# Mutations at a nanobody interface with phenol hydroxylase

## The target and its site

The target was a sequence, possibly a single domain, from a gammaproteobacterial phenol hydroxylase. The site comprised one face of a helix, the neighboring strands and nearby loop residues. The binder was a 122-residue nanobody, numbered here sequentially rather than by an antibody scheme.

Target sequence: MMVNSNVESDEPIKQAHFVHVTGILKNKFVEFDYSIGTPTLYVELVLPFKQFRQFCIKHDVEELTTEQQHEVELDKLKWRHGQLD

Starting nanobody: QVQLQESGGGSVQPGGSLTLSCAASGYPFMLLDFGWFRQAPGKENEGVAAIDALDGSTTYADSVKGRFTISRDNAKDTVYLRMNSLKPEDTAIYYCASRHPYRSRGGTYQYWGQGTQVTVSS

A model of the two together, with the target as the first chain:
């Protein structure tokens, strides 16, 4: 059970920012999934390596755990195929 | 998860040369920073050389400057430590280490190889 701090403060509860690198384009661009709070609810982004590093530092990103990476990969396969093999 | 595998260690006489290799997998190689560390028996782990992913800049421990060269080959996913003019004081287990591009805070390396022994003796 989570105690909601909104009762005593207007400040929102900080959520983790997640990054999961999914590919490299032309040895220059980093393809990655970016999410806040919920790794399976991500947007796909592409940035040059320098900007990718700056983005990650700015947002103090975290790497997905092995379990989270697996969950995201399974979710992607479900959307692509409509169900898991 | 980044996996690192060192090779190229061995025994050599003082003044000799060795080149260590570190093969990396499990993450896009071009995005990783790398370093070489060493540990002699009974001593603390010591940083030897480091190479930045973005601009390829290098740093070296004072004890190895001018003798050791770190390099990376993004086409082969491999980092090298070329060691020249070896001294008995260079005897140690050498470790390859790496870190993610967004983990610059604190300067710590997250991934480590198993180590390779370098022995310099008469």

All structures and changes in binding came from computation, not from measurement.

In the starting model, the binder's CDR1 loop lay against target Val21, Ile24, Asn27, Val30 and Phe49. CDR2 covered Phe49 and Lys50 on the target helix, and binder Asp33 and Asp52 formed salt bridges with target Arg53. CDR3 ran from the helix to target Val61 and Glu63. Each candidate was made from the best design up to that point, termed the parent, and compared with it.

## CDR2 and CDR3 along the helix

The first candidate, carrying D52F, H100D and Y111D, was predicted to bind far more loosely than the parent. No reliable binding pose was found. D52F removed a carboxylate that had paired with target Arg53, and H100D put a negative charge at a position that had rested against target Glu63. Binder Tyr111 had made no stable contact. Either of the first two mutations could have been costly, but their effects were not separated.

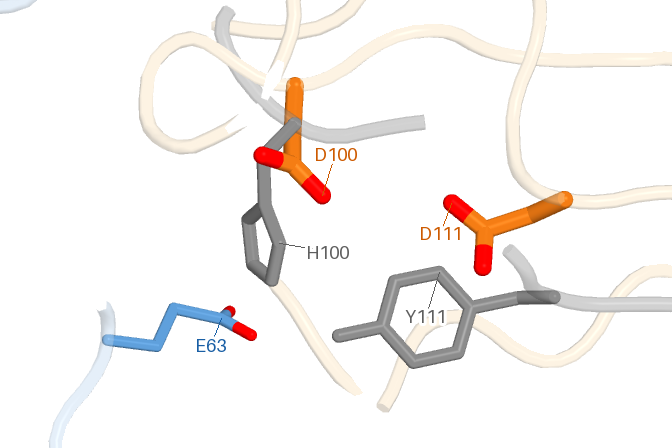
H100D and Y111D are shown with target Glu63, with old side chains in gray, new ones in orange and target residues in blue. Only one of the repeated predictions is pictured each time, with dashes for its possible hydrogen bonds; the text counts only contacts that most of the models share.

The combination of Y102W, S104R and Q110D, all in CDR3, was favorable for predicted binding. Binder Trp102 lay against target Cys56, Val61 and Glu63, as the tyrosine had, but offered a broader ring. Binder Arg104 grazed target Ile57, where the serine had made no lasting contact, and position 110 had no steady partner before or after. The larger ring may have covered its patch better, although the gain could not be assigned to one mutation. This candidate became the parent.

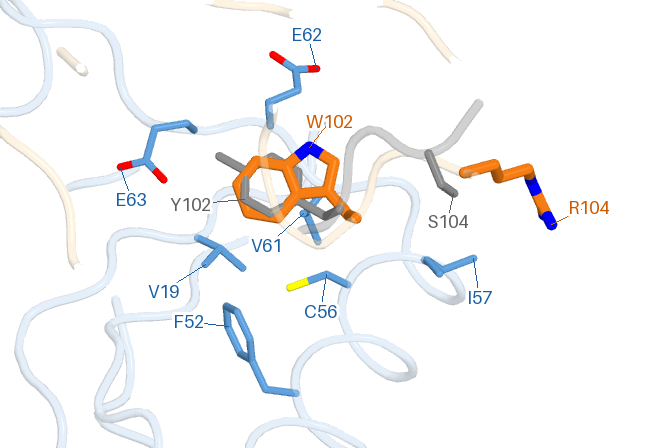
Y102W and S104R are shown with target residues including Cys56, Ile57, Val61 and Glu63.

As a result of L54T, predicted affinity decreased. Binder Leu54 had packed against target Phe49 and Lys50. The shorter, polar threonine kept Lys50 and formed a hydrogen bond to target Arg53, but lost Phe49. Binder Arg99 also came close to the like-charged Arg53. The new hydrogen bond apparently did not make up for these changes.

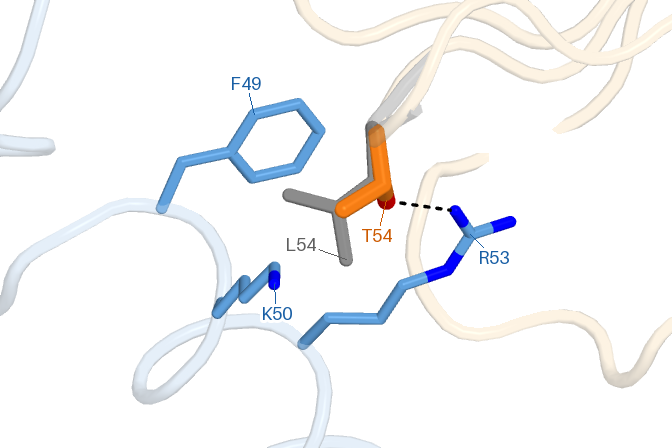
L54T is shown with target Phe49, Lys50 and Arg53.

## CDR1 at the strands and the contacts around Arg53

Y27M with D52L produced much looser modelled binding than the parent. The model gave no dependable placement for the nanobody. In the parent, binder Tyr27 had rested on target Val21 and binder Asp52 had paired with target Arg53. Leucine is similar to aspartate in size but cannot form a salt bridge, which may have mattered, as may the loss of the aromatic ring at position 27.

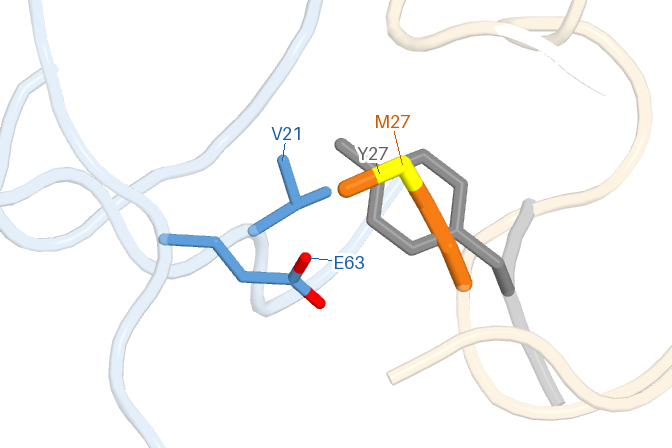
Y27M is shown with target Val21 and Glu63.

After Y27H and P101F, the binder was expected to hold the target more loosely than the parent did. Position 27 exchanged its packing on target Val21 for a hydrogen bond to target Glu63. Binder Phe101 kept the proline's contacts with target Phe49 and Phe52 and its backbone hydrogen bond to Arg53, and also packed against that arginine. Binder Met30 and Trp102 gained helix contacts. However, binder Asp33 and Asp52 lost their salt bridges, and binder Ala53 left target Phe49. The added packing seemed a poor exchange for those interactions.

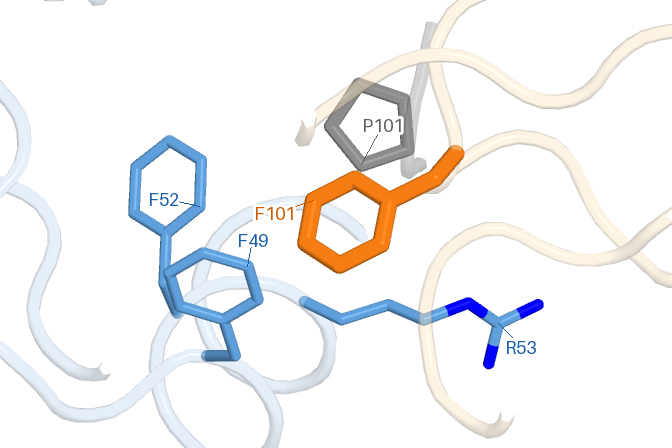
P101F is shown with target Phe49, Phe52 and Arg53.

The L54F candidate was predicted to bind more loosely. The phenylalanine touched target Phe49 and Lys50, just as the leucine had, and binder His100 and Tyr111 gained hydrogen bonds to target Glu63. These contacts did not explain the decline. Taken with L54T, the result suggested that leucine's particular size and shape suited this position.

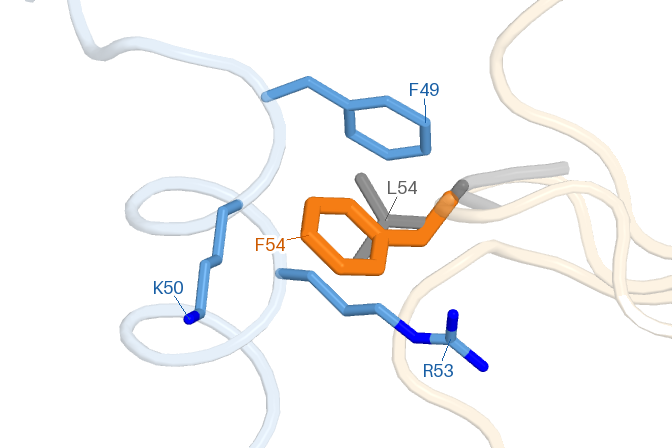
L54F is shown with target Phe49, Lys50 and Arg53.

Together, P28L, D33G and D52E were strongly unfavorable for predicted binding. No trustworthy complex emerged. Binder Pro28 had lain against target Val21 and Ile24, while both aspartates had paired with target Arg53. Glycine removed one of these charges and glutamate put the other on a longer side chain. Replacing a proline and introducing a glycine could also have loosened CDR1, so the cause remained unresolved.

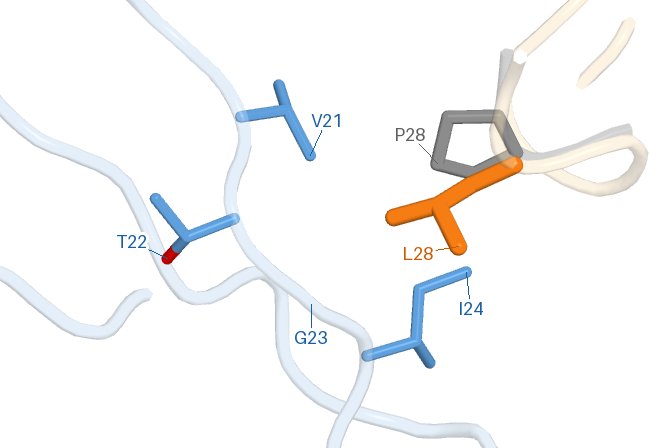
P28L is shown with target Val21, Thr22, Gly23 and Ile24.

With P28D and L54I, computed affinity fell sharply. The binding pose was too uncertain for contacts to be read. P28D placed a charge where the proline had met the nonpolar target residues Val21 and Ile24. L54I moved the side-chain branch nearer the backbone at the position covering target Phe49 and Lys50. Either could have disturbed the packing.

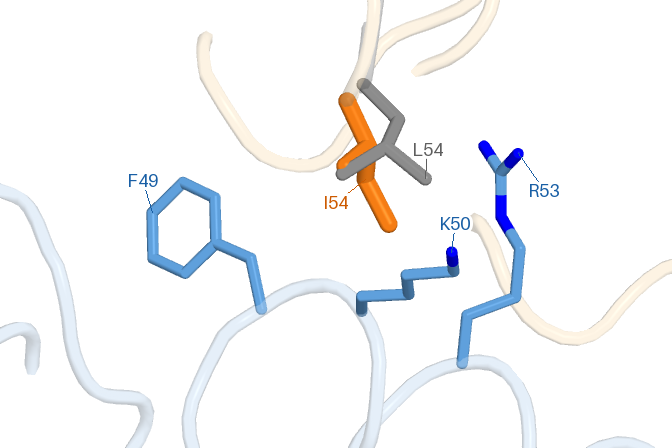
L54I is shown with target Phe49, Lys50 and Arg53.

P28F with P101A produced tighter predicted binding than the parent. Binder Phe28 extended along the target strand, adding Thr22 and Gly23 to the proline's contacts with Val21 and Ile24. Glycine has no side chain, so it may leave room for a flat ring to lie close to the strand. Binder Ala101 gave up packing on target Phe49 and Phe52 but kept the backbone hydrogen bond to Arg53. Binder Met30 also reached target Lys28 and Phe49, and binder Leu54 reached target Arg53. Both mutations were carried forward in the new parent, although this comparison did not separate their contributions.

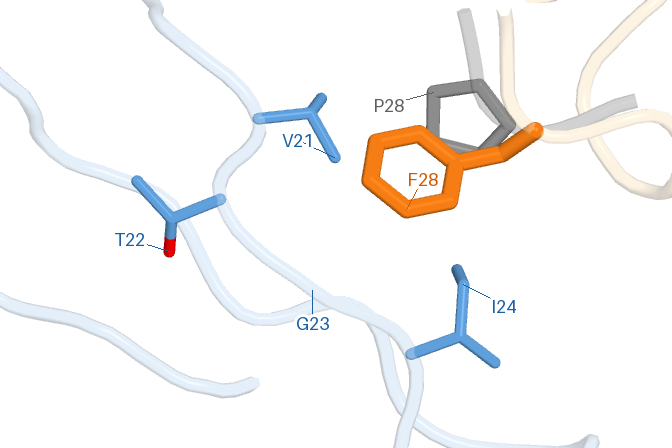
P28F is shown with target Val21, Thr22, Gly23 and Ile24.

After F28N, L54I and R103S, the modelled hold on the target was far weaker than the parent's. Binder Asn28 only brushed target Val21, in place of the ring's broad contact with the strand. Binder Ile54 retained the leucine's partners, target Phe49, Lys50 and Arg53. Binder Arg103 had packed on target Glu62 and hydrogen-bonded to the backbone of Val61, and serine did neither. Binder Met30, Ala53 and His100 lost contacts as well. The contacts pointed more toward positions 28 and 103 than toward 54, without isolating any of them.

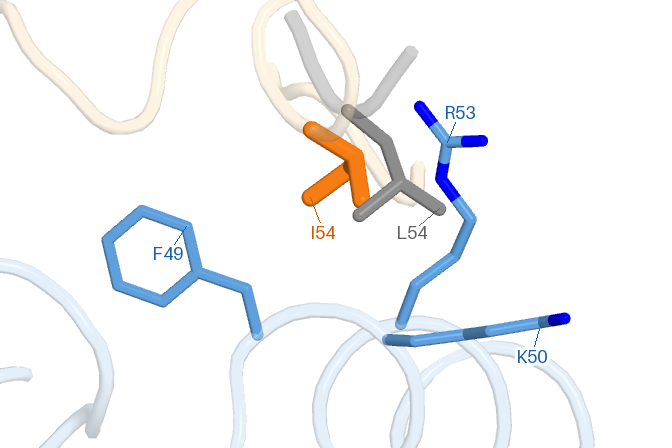
L54I is shown with target Phe49, Lys50 and Arg53.

The D55E candidate was predicted to bind more loosely. Neither aspartate nor glutamate made steady contact with the target from this CDR2 position, but the salt bridge between binder Asp52 and target Arg53 disappeared. The effect was therefore probably indirect, perhaps through a change in the shape of the loop.

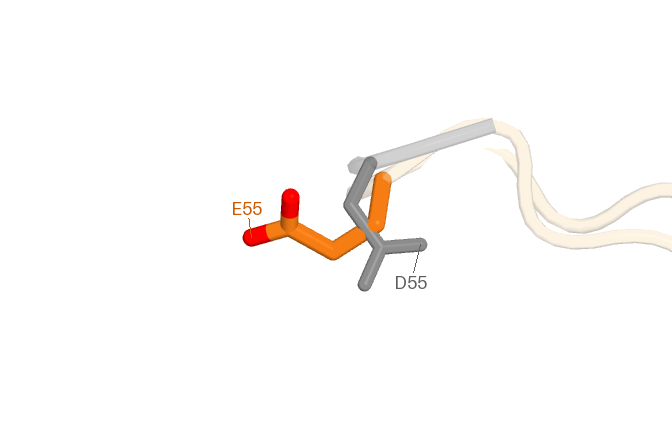
D55E is shown with no target residue close enough to be drawn.

## CDR3 opposite Glu63

H100R was favorable for predicted binding. Binder His100 had formed a hydrogen bond to target Glu63, whereas the arginine packed against it and formed a salt bridge. A long side chain with a full positive charge appeared to complement the glutamate better. Binder Tyr27 also gained a hydrogen bond to Glu63, and binder Ala101 came to rest on target Phe49. Binder Met30 lost target Lys28, and binder Trp102 lost target Val19 and Val21. This candidate became the parent.

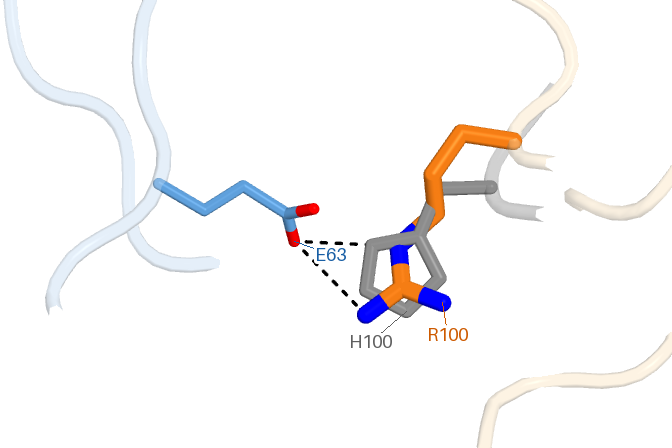
H100R is shown with target Glu63.

As a result of R100S, computed affinity decreased. The short, neutral serine scarcely reached target Glu63, and the salt bridge was gone, as was the contact between binder Ala101 and target Phe49. Added strand contacts from binder Phe28 and Trp102 did not compensate. This supported the inference that position 100 benefited from reach and positive charge.

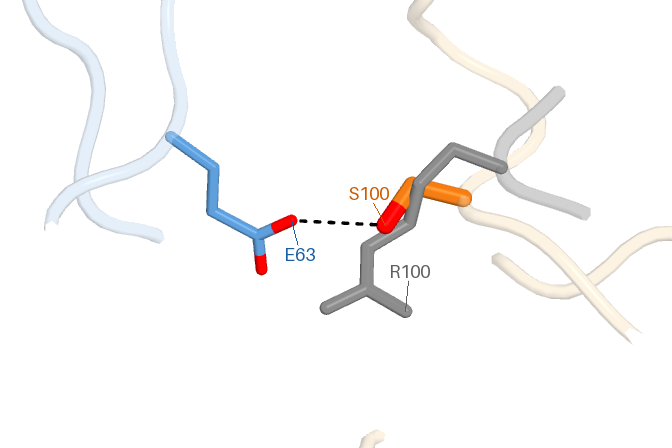
R100S is shown with target Glu63.

## Side chains over the strand and the helix

F28Y produced predicted binding roughly equivalent to the parent's. The tyrosine kept the ring's contacts with target Val21, Gly23 and Ile24 and added a hydrogen bond to the backbone of Thr22. That bond may only have repaid the cost of taking a polar group out of water. The parent, with Phe28, was retained.

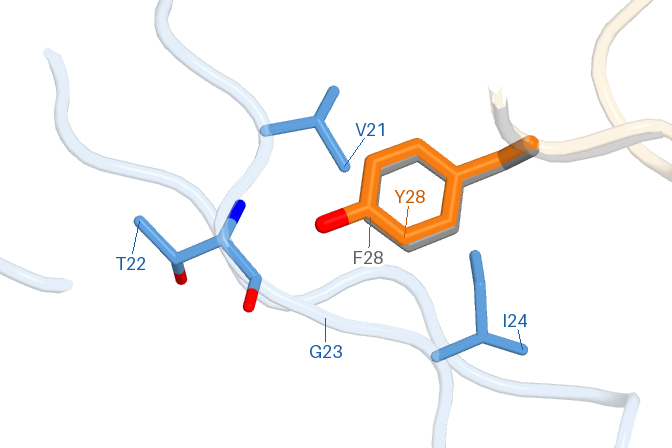
F28Y is shown with target Val21, Thr22, Gly23 and Ile24.

After A101M, the binder was expected to hold the target about as tightly as the parent did. Methionine preserved the contact with target Phe49 and the backbone hydrogen bond to Arg53, and added packing against that arginine. Binder Ala53, meanwhile, lost its contact with Phe49. The extra bulk seemed to redistribute the packing without improving it, and Ala101 was kept.

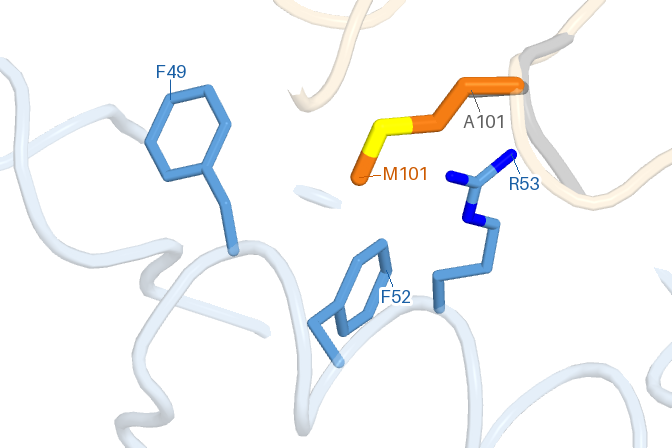
A101M is shown with target Phe49, Phe52 and Arg53.

The candidate carrying Y27H, F28T and A53G was predicted to bind far more loosely. It could not be placed on the target with confidence. The mutations replaced the tyrosine that had bonded to target Glu63, the ring that had covered target Val21, Gly23 and Ile24, and the methyl group that had touched target Phe49. Several parts of the interface may thus have been weakened at once.

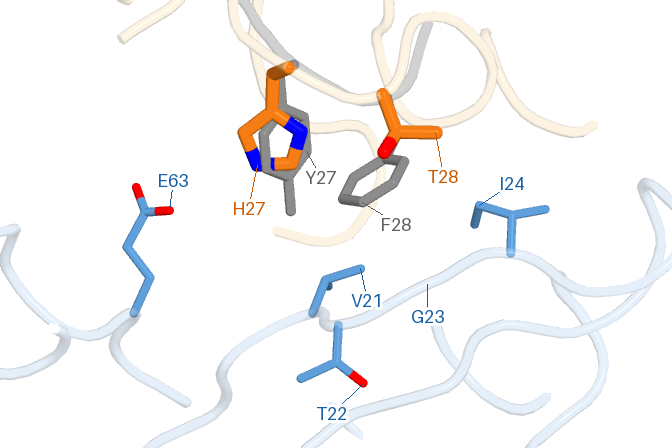
F28T and Y27H are shown with target Val21, Thr22, Gly23, Ile24 and Glu63.

F28P, which restored the starting residue, was strongly unfavorable for predicted binding. The proline kept target Ile24 but lost Val21 and Gly23, and a new contact between binder Trp102 and target Val61 did not offset this. As a single mutation, it showed that the modelled interface in this parent depended heavily on Phe28, probably through the ring's coverage of the strand.

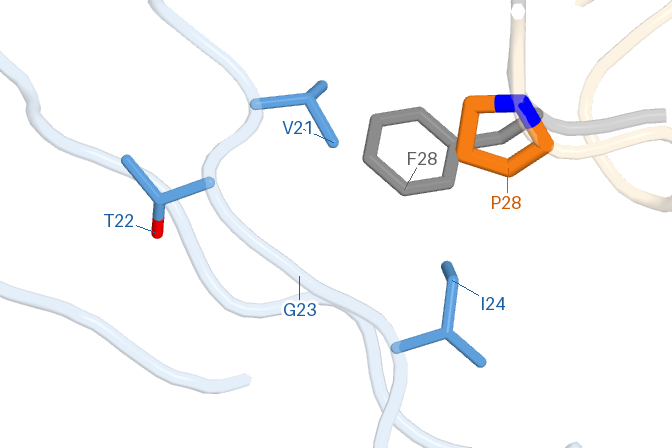
F28P is shown with target Val21, Thr22, Gly23 and Ile24.

## The interface as a whole

The best design was the H100R candidate, which differed from the start by P28F, H100R, P101A, Y102W, S104R and Q110D. It was predicted to bind far better than the starting nanobody, and its interface was modelled with confidence.

Final nanobody: QVQLQESGGGSVQPGGSLTLSCAASGYFFMLLDFGWFRQAPGKENEGVAAIDALDGSTTYADSVKGRFTISRDNAKDTVYLRMNSLKPEDTAIYYCASRRAWRRRGGTYDYWGQGTQVTVSS

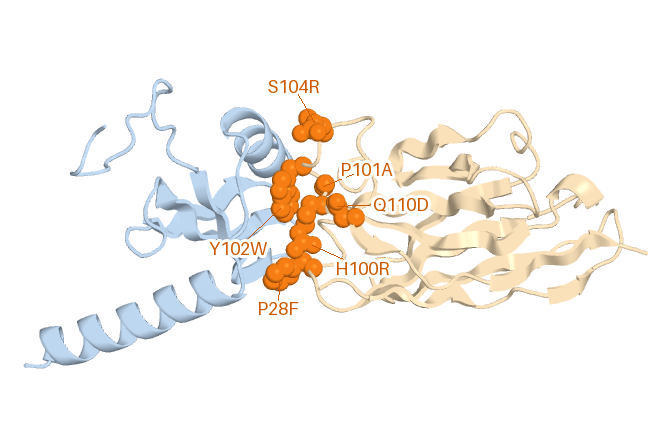
The final complex is shown with the target in pale blue, the binder in pale orange and the side chains that differ from the start as orange spheres.

The predictions favored an aromatic ring, phenylalanine or tyrosine, at binder position 28 to cover target Val21, Gly23 and Ile24. Opposite target Glu63, they favored arginine at position 100 over histidine or serine. Over target Phe49 and Lys50, they favored leucine at position 54 over threonine or phenylalanine. Alanine and methionine served about equally at position 101, where the backbone bonded to target Arg53.

The evidence for other positions was less direct. Binder Asp52 paired with target Arg53, and every candidate that lost this salt bridge or replaced the aspartate had weaker predicted binding, although the aspartate was never mutated alone. Binder Trp102, which covered target Phe52, Cys56 and Glu63, arrived with other mutations. Binder Met30, Leu31 and Ala53 supplied nonpolar packing around target Phe49, and Tyr27 bonded to target Glu63.

The predictions argued against proline at position 28 and, less directly, against small polar residues there. They also argued against disturbing CDR2 around Asp52, even at a position that did not touch the target. An extra hydrogen bond or a larger side chain was not in itself enough to improve predicted binding.